Target, a sigma factor-like helix-turn-helix DNA-binding protein from Mycolicibacter (possibly a single domain of it): MTTDDQARLRFDSASSALHRDLTPNRTTVAAALAQLSAEHRTLLHRAYYYGWSTEQIAVDLEIAEGSVKTQLHYALRTLQQTLRDMGPVP

Starting binder, a 121-residue nanobody (VHH): QVQLQESGGGLEQPGGSLRLSCATSGVTSGINVMGWYRQAPGKQRELVATFLFLDLIAYADFVEGRFTISRDNAKNTVYLQMNGLRPEDTAVYYCHARKYDPRTREFYDYWGQGTQVTVSS

The two are predicted to dock like this:
């Protein structure tokens, strides 16, 4: 995925919340993302909304790629744990 | 490892509709992005619509509410309902999936072979 693709990507969850088609799962993921630190949200945003590789993220944030991989691992683990704690299954 | 197979493309009139399907097979654990890109002749591949983290939906601005992405989790299939088709929607449409492997801490991107959508002028 290129930088131009990222520039055209519209994040639909917040701006499209008025759709009657929103599901509880969509709301839950948005809420879980909002609970992450700003640093973790930035990493997930670059990796999943921009679709960047860990190398591209490392260049953007001016840190070692290994540090990006470590921080992204923890960001994803935290998101997964938050979703489990908030999920519809008791 | 992961195989993506698109179907549902074809020729339509302006204002017409098509429904694309993408079936996923193989080792699908770790896939948390799945959606659609398109590529018109002479242009770069661009995002159309995608699921992120299996629950969030992102649409490109040019979709303008005309396309809807949906899924059938039991069949590992993602759909793109395309309404209000325009000649500029003419492109090859590709299914895309992204997997994260926490062991290697790497992303893996998978692409289908593409399905042609042609909207006559």
């Amino acid at each position: 995925m290129t930088t131009d693709d990222q520039a055209r990507l519209r994040f639909d969850s917040a701006s499209s919340a008025l759709h009657r088609d929103l599901t509880p799962n969509r709301t839950t993921v948005a809420a879980a993302l909002a609970q992450l630190s700003a640093e973790h949200r930035t990493l997930l945003h670059r990796a999943y909304y921009y679709g960047w590789s860990t190398e591209q993220i490392a260049v953007d944030l001016e840190i070692a790629e290994g540090s990006v991989k470590t921080q992204l691992h923890y960001a994803l683990r935290t998101l997964q744990q938050t979703l489990r704690d908030m999920g519809p299954v008791p | 490892q992961v195989q993506l197979q698109e179907s549902g493309g074809g020729l339509e009139q302006p204002g017409g509709s098509l429904r694309l399907s993408c079936a996923t097979s193989g080792v699908t654990s770790g896939i948390n992005v799945m959606g659609w890109y398109r590529q018109a002749p002479g242009k770069q591949r661009e995002l159309v619509a995608t699921f992120l983290f299996l629950d969030l939906i992102a649409y490109a601005d040019f979709v303008e509410g005309r396309f809807t992405i949906s899924r059938d989790n039991a069949k590992n299939t993602v759909y793109l309902q395309m309404n209000g088709l325009r000649p500029e929607d003419t492109a090859v449409y590709y299914c895309h999936a992204r997997k994260y492997d926490p062991r290697t801490r790497e992303f893996y991107d998978y692409w289908g072979q593409g399905t042609q959508v042609t909207v006559s002028s």

The site was largely helical and centered on the target's Tyr48, which the nanobody approached with Asn32 and Val33 of CDR1, Leu52 and Phe53 of CDR2, and Phe107 of CDR3. Other CDR3 residues reached the target's backbone around Gly51 and its helix running from Lys69 to Leu79, while the far end of CDR2 lay along target residues 9 to 12. Residues are numbered sequentially along each chain, not by an antibody scheme.

All structures and binding effects described here were computed, and none was measured in a laboratory. Each trial made one substitution in the best nanobody so far, called the incumbent, and was judged against it.

In the first trial, Phe53→Tyr was predicted to bind worse than the starting design. The CDR2 phenylalanine had packed against the target's Tyr48 and Leu79, whereas the tyrosine variant could not be placed with confidence. The added hydroxyl may have been costly to bury in these largely nonpolar surroundings.

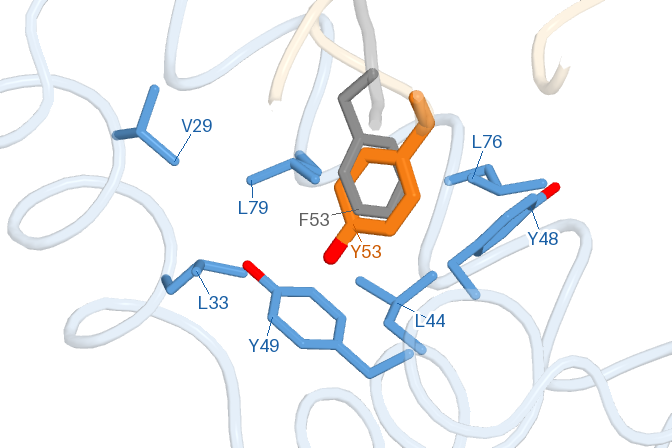
Phe53→Tyr near target Val29, Tyr48, Leu76 and Leu79, with the old side chain in gray, the new one in orange and target residues in blue. Here and below, any dashes link polar atoms that lie close in one sampled model; the text counts only contacts that most of the models share.

Arg105→His, in CDR3, underperformed in silico. The arginine had lain against the target's Lys69 and His73 and hydrogen-bonded to its Thr70. No reliable pose emerged with histidine, whose short, rigid side chain probably could not span the same stretch of helix.

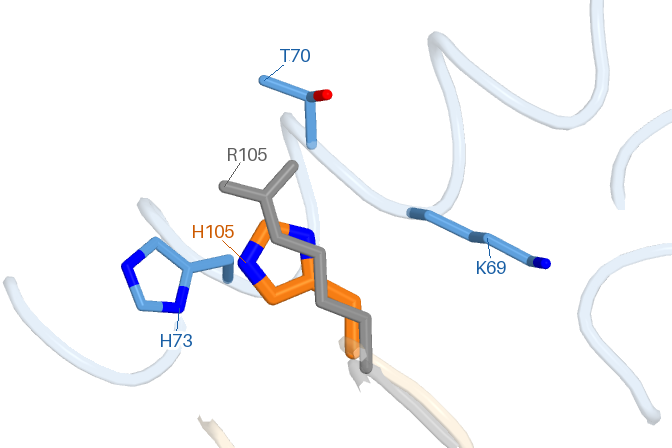
Arg105→His beside target Lys69, Thr70 and His73.

The predicted effect of Arg105→Asn was also negative, and the binding mode was again uncertain. Asparagine can donate hydrogen bonds but lacks arginine's reach and positive charge. Together, the two variants suggested that polarity alone was insufficient here.

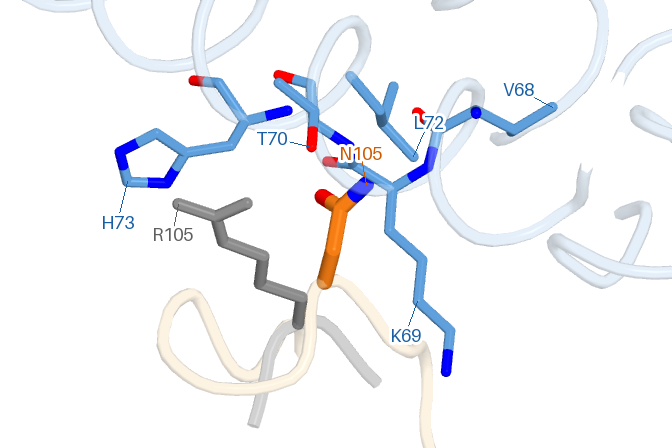
Arg105→Asn, overlaid on the earlier design's pose, with target Lys69, Thr70, Leu72 and His73.

Leu52→Ile, in CDR2, was computed to be favorable and became the incumbent. Both isomers packed against the target's Tyr48 and Tyr49, but the pose shifted, and the nanobody's Leu56 exchanged target Phe11 for Leu18 and Ala30. Moving the branch closer to the backbone may have reseated the loop while preserving its hydrophobic bulk.

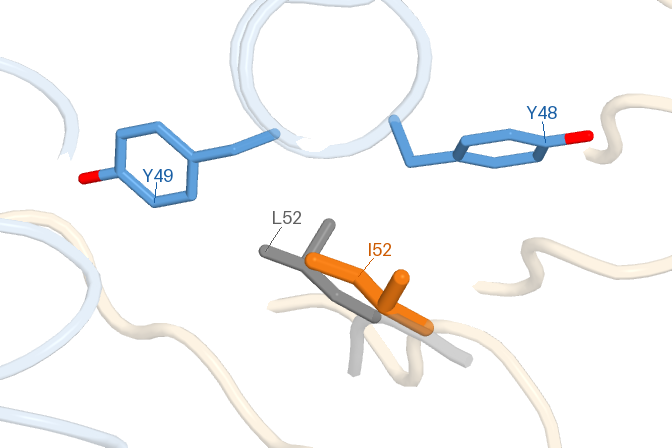
Leu52→Ile with target Tyr48 and Tyr49.

Phe53→Val ranked far worse. In the new incumbent, the phenyl ring touched the target's Val29, Tyr48, Leu76 and Leu79, of which valine retained only Leu76. As the pose moved, the nanobody's Leu54 reached target Leu83, but its Leu56 lost Leu18 and Ala30. Taken with the tyrosine result, this pointed to a pocket that needed a side chain both large and nonpolar.

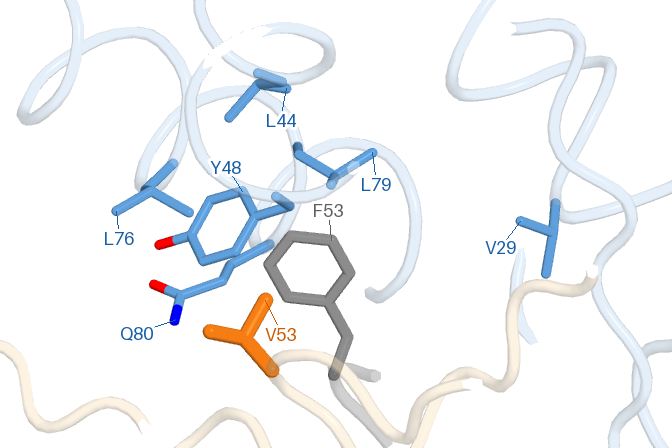
Phe53→Val among target Val29, Tyr48, Leu76 and Leu79.

Ile52→Val was predicted to bind worse. Valine kept the contact with target Tyr49 but no longer reached Tyr48. The accompanying shift also separated the nanobody's Leu56 from target Leu18 and its Ala58 from Tyr49. Branching near the backbone was apparently not enough without isoleucine's extra carbon, and Ile52 was retained.

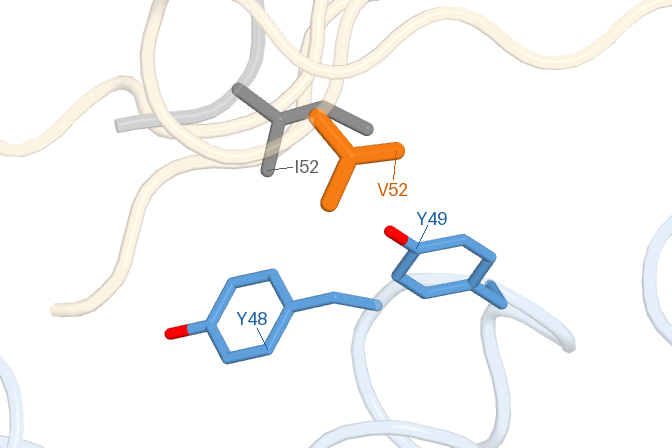
Ile52→Val next to target Tyr48 and Tyr49.

Arg98→Thr, in CDR3, had a strongly negative predicted effect. The arginine had hydrogen-bonded to the target's backbone at Ala47, Gly51 and Trp52 and packed against Gly51, where a helix gives way to a loop. Backbone carbonyls exposed at such a turn suit a guanidinium group well. Threonine was probably too short to reach them, and the variant had no dependable pose.

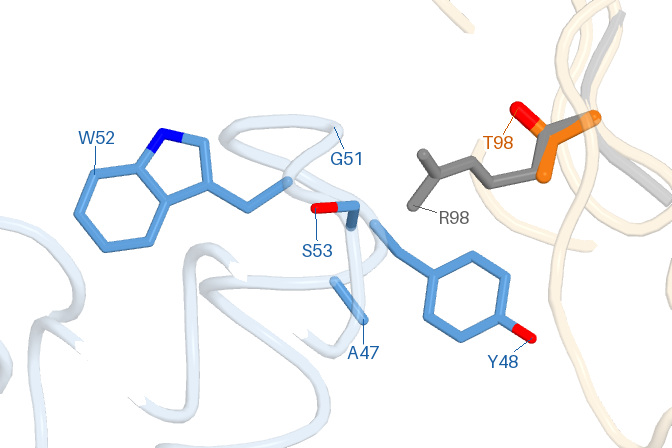
Arg98→Thr, overlaid on the earlier design's pose, with target Ala47, Gly51 and Trp52.

Arg98→His likewise ranked far worse, leaving the placement of the nanobody unresolved. Histidine is larger than threonine, but it is mostly uncharged at neutral pH and seemed unable to reproduce arginine's spread of hydrogen-bond donors.

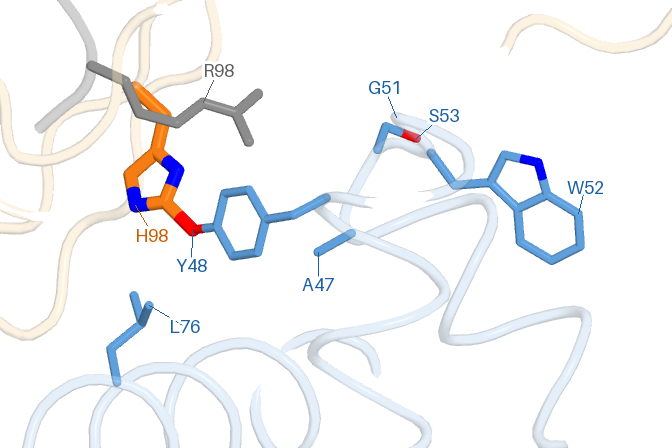
Arg98→His near target Ala47, Tyr48, Gly51 and Trp52.

Arg98→Ser was computed to be highly unfavorable and also yielded no trustworthy pose. Serine is unlikely to crowd its neighbors, so the simplest explanation for all three replacements was loss of arginine's hold on the target backbone.

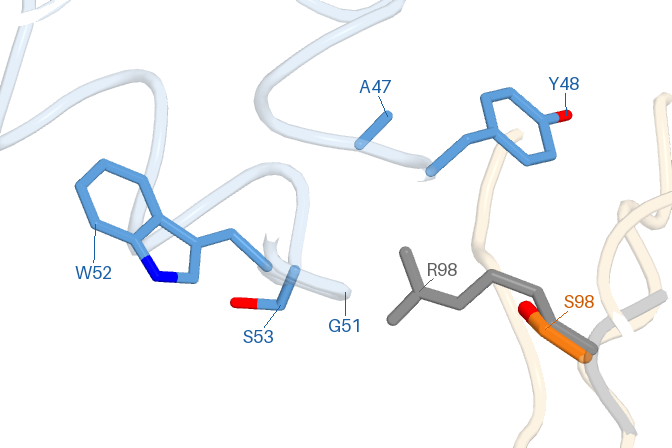
Arg98→Ser, overlaid on the earlier design's pose, with target Ala47, Gly51 and Trp52.

Asn32→His, in CDR1, outperformed the incumbent in silico and was carried forward alongside Ile52. By this stage the asparagine only packed against target Tyr48, whereas histidine also hydrogen-bonded to it and reached Leu76. In the adjusted pose, the nanobody's Asp55 gained packing on target Thr28 and a hydrogen bond to the Val29 backbone, and its Arg98 packed against Tyr48, although Leu56 lost target Ala30. A flat, polar ring plausibly suited a spot bordered by both a tyrosine and a leucine.

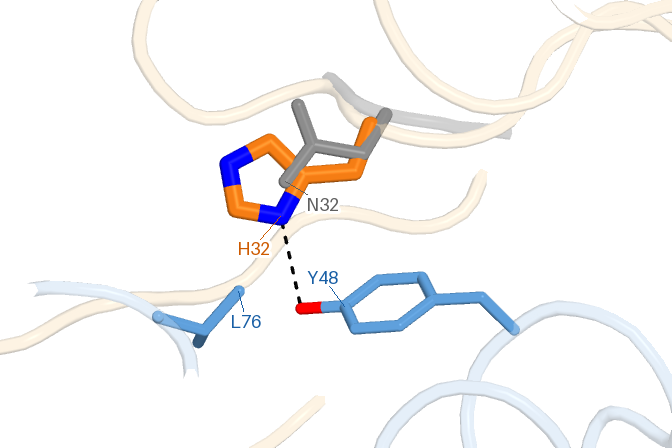
Asn32→His with target Tyr48 and Leu76.

Phe107→Ile, in CDR3, ranked worse. The phenylalanine had covered the target's Ala47, Tyr48, Thr54 and Leu72, while isoleucine touched only Leu72. The pose shifted, and the nanobody's Asp55 stopped packing on target Thr28. The smaller side chain appeared to give up the ring's coverage and offer nothing in exchange.

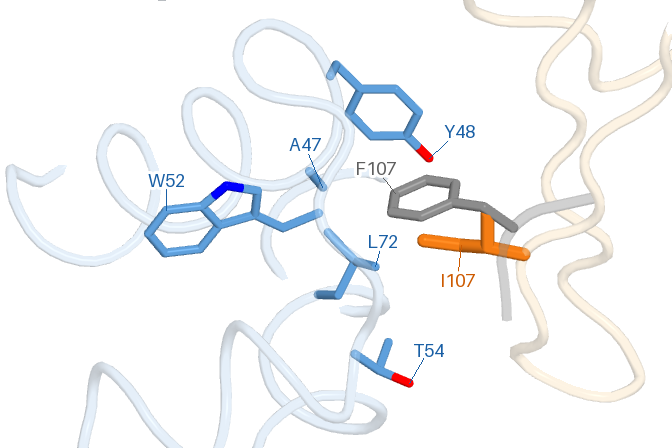
Phe107→Ile among target Ala47, Tyr48, Thr54 and Leu72.

Asp55→Val, in CDR2, was computed to be roughly neutral, so the incumbent stayed. The aspartate had packed against the target's Thr28 and Val29 and hydrogen-bonded to their backbone at the start of a helix, where exposed amides welcome a carboxylate. Valine instead packed against Arg26 and Val29, in a shifted pose that cost the nanobody's Arg98 its packing on target Tyr48. Nonpolar contact seemed to offset the missing hydrogen bonds.

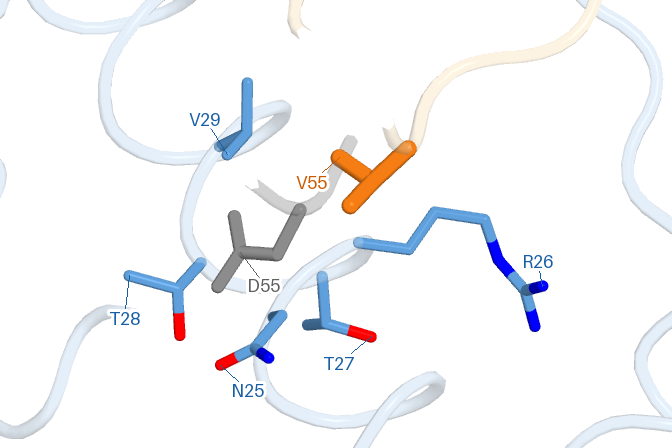
Asp55→Val beside target Arg26, Thr27, Thr28 and Val29.

The predicted effect of Asp55→Gly was negative. The pose moved, and glycine merely grazed target Arg26. It supplied neither aspartate's hydrogen bonds nor valine's packing, and it may also have made the loop more flexible.

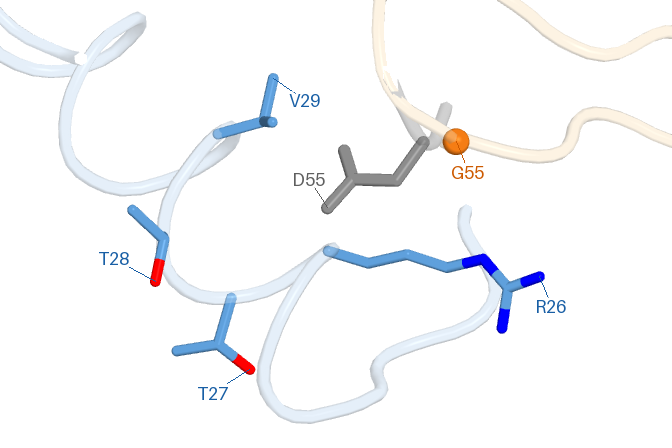
Asp55→Gly with target Arg26, Thr27, Thr28 and Val29.

Phe107→Val was predicted to bind much worse, and no convincing pose was found. Valine shares isoleucine's branching but has less nonpolar surface, so it presumably replaced even less of the ring's contact with the target's Ala47, Tyr48, Thr54 and Leu72.

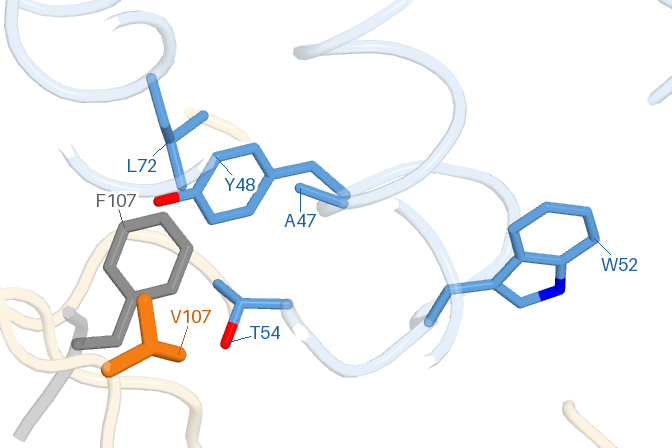
Phe107→Val near target Ala47, Tyr48, Thr54 and Leu72.

His32→Ile underperformed by a wide margin in silico. Histidine had hydrogen-bonded to target Tyr48 and packed against both it and Leu76, but the isoleucine variant could not be positioned reliably. Asparagine and histidine both end in flat, polar groups, suggesting that a branched aliphatic side chain had the wrong shape or chemistry for this position.

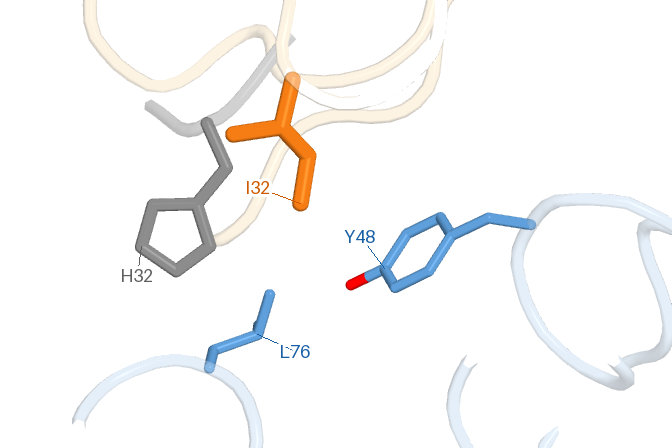
His32→Ile next to target Tyr48 and Leu76.

Val33→Pro, in CDR1, was computed to be strongly unfavorable. Proline still packed against target Tyr48, as valine had, but the pose changed around it. The nanobody's His32 lost its hydrogen bond to Tyr48 and its contact with Leu76, and its Phe53 lost target Val29. Proline's constrained backbone may have distorted CDR1 and displaced these neighbors.

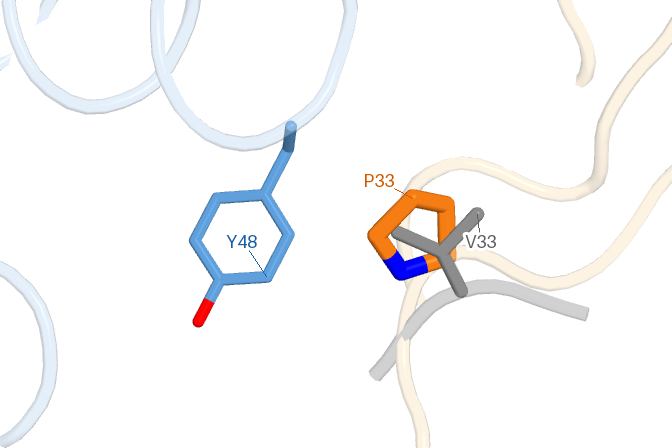
Val33→Pro with target Tyr48.

Asp55→Asn ranked worse. Despite its similar shape, asparagine only packed against target Thr27, without aspartate's contacts with Thr28 and Val29. The nanobody's Leu56 regained target Ala30, while its Arg98 lost packing on Tyr48. The neutral amide was probably a weaker partner for the start of the helix and, unlike valine, it did not make up for this by packing on Val29.

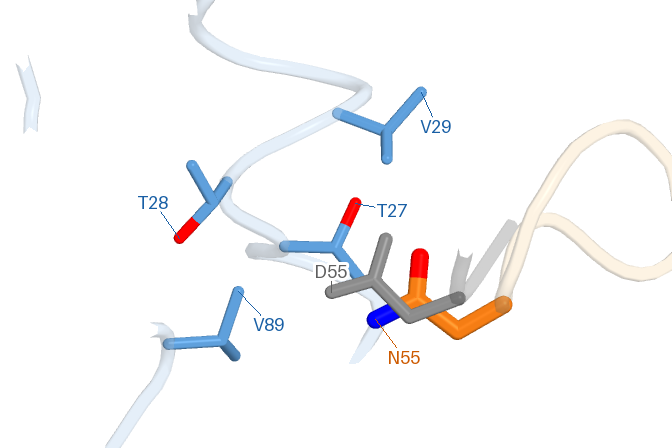
Asp55→Asn beside target Thr27, Thr28 and Val29.

Pro102→Leu, in CDR3, was predicted to bind worse. Both residues made only glancing contact with target His73, so their own contacts did not explain the result. In the altered pose, however, the nanobody's Arg105 lost its packing on target Lys69 and its hydrogen bond to Thr70, and Asp55 lost packing on Thr28. Proline may have served mainly to hold CDR3 in shape.

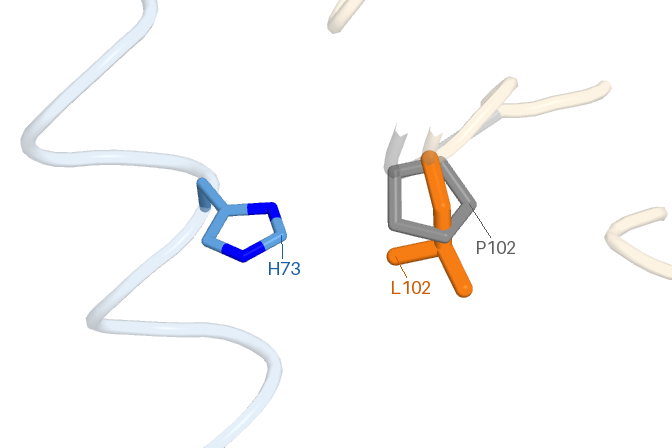
Pro102→Leu near target His73.

The predicted effect of Phe107→Asn was positive, and this variant became the incumbent. Asparagine gave up the ring's contacts with the target's Ala47, Thr54 and Leu72, but it kept the packing on Tyr48 and added a hydrogen bond to it. As the pose shifted, the nanobody's Tyr100 took up contact with target Leu72 and its Glu106 packed against Lys69, while His32 lost its own hydrogen bond to Tyr48. A smaller residue therefore seemed acceptable here if it engaged Tyr48 through a polar group, which isoleucine and valine could not do.

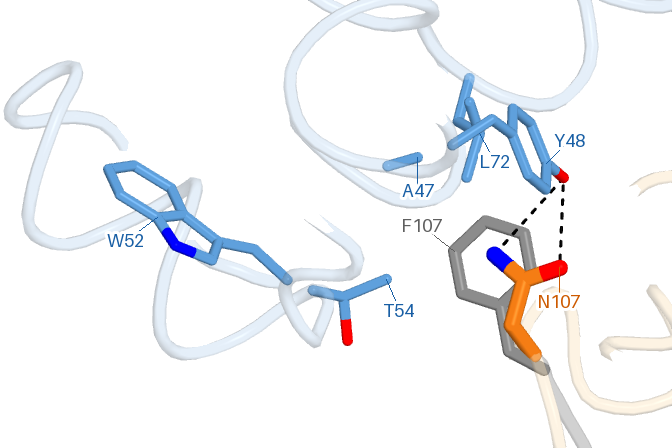
Phe107→Asn among target Ala47, Tyr48, Thr54 and Leu72.

The best design overall carried Asn32→His/Leu52→Ile/Phe107→Asn. It ranked far better in silico than the starting nanobody, although its predicted interface was only moderately confident.

Final sequence: QVQLQESGGGLEQPGGSLRLSCATSGVTSGIHVMGWYRQAPGKQRELVATFIFLDLIAYADFVEGRFTISRDNAKNTVYLQMNGLRPEDTAVYYCHARKYDPRTRENYDYWGQGTQVTVSS

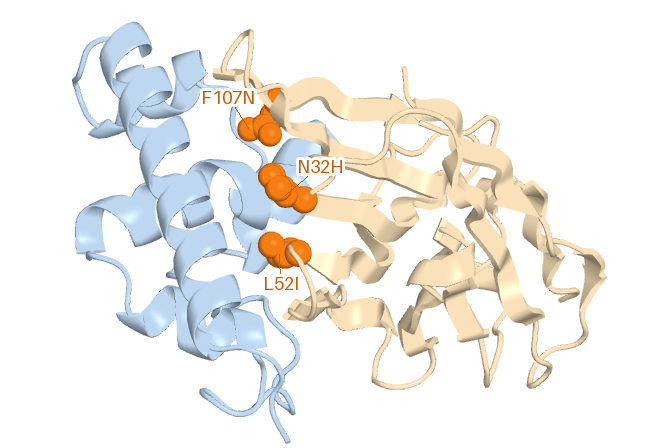
The whole final complex, with the target in pale blue, the nanobody in pale orange and the side chains that differ from the start as orange spheres.

Overall, the predictions favored a binder that surrounded the target's Tyr48 with both nonpolar and polar partners. On the nonpolar side, they preferred isoleucine at binder position 52, against target Tyr48 and Tyr49, and phenylalanine at 53, in the pocket lined by Val29, Tyr48, Leu76 and Leu79. On the polar side, they preferred histidine at binder position 32, between target Tyr48 and Leu76, and asparagine at 107, hydrogen-bonded to Tyr48.

Around this center, the predictions strongly favored the binder's Arg98 for the target backbone at Ala47, Gly51 and Trp52, and they favored its Arg105 along target Lys69 and His73. Binder position 55 accepted either aspartate, bonding to the target backbone at Thr28 and Val29, or valine, packing on Val29. The binder's Leu56, Tyr100 and Glu106, the last in a salt bridge with target Lys69, also contributed contacts but were never varied.

The computed results argued against shortening either of those arginines, shrinking Ile52 or Phe53, adding a hydroxyl at 53, placing glycine or asparagine at 55, and using the branched aliphatic residues tried at 32 and 107. They also disfavored introducing proline at 33 or replacing it at 102, changes that disturbed contacts elsewhere in the modelled interface.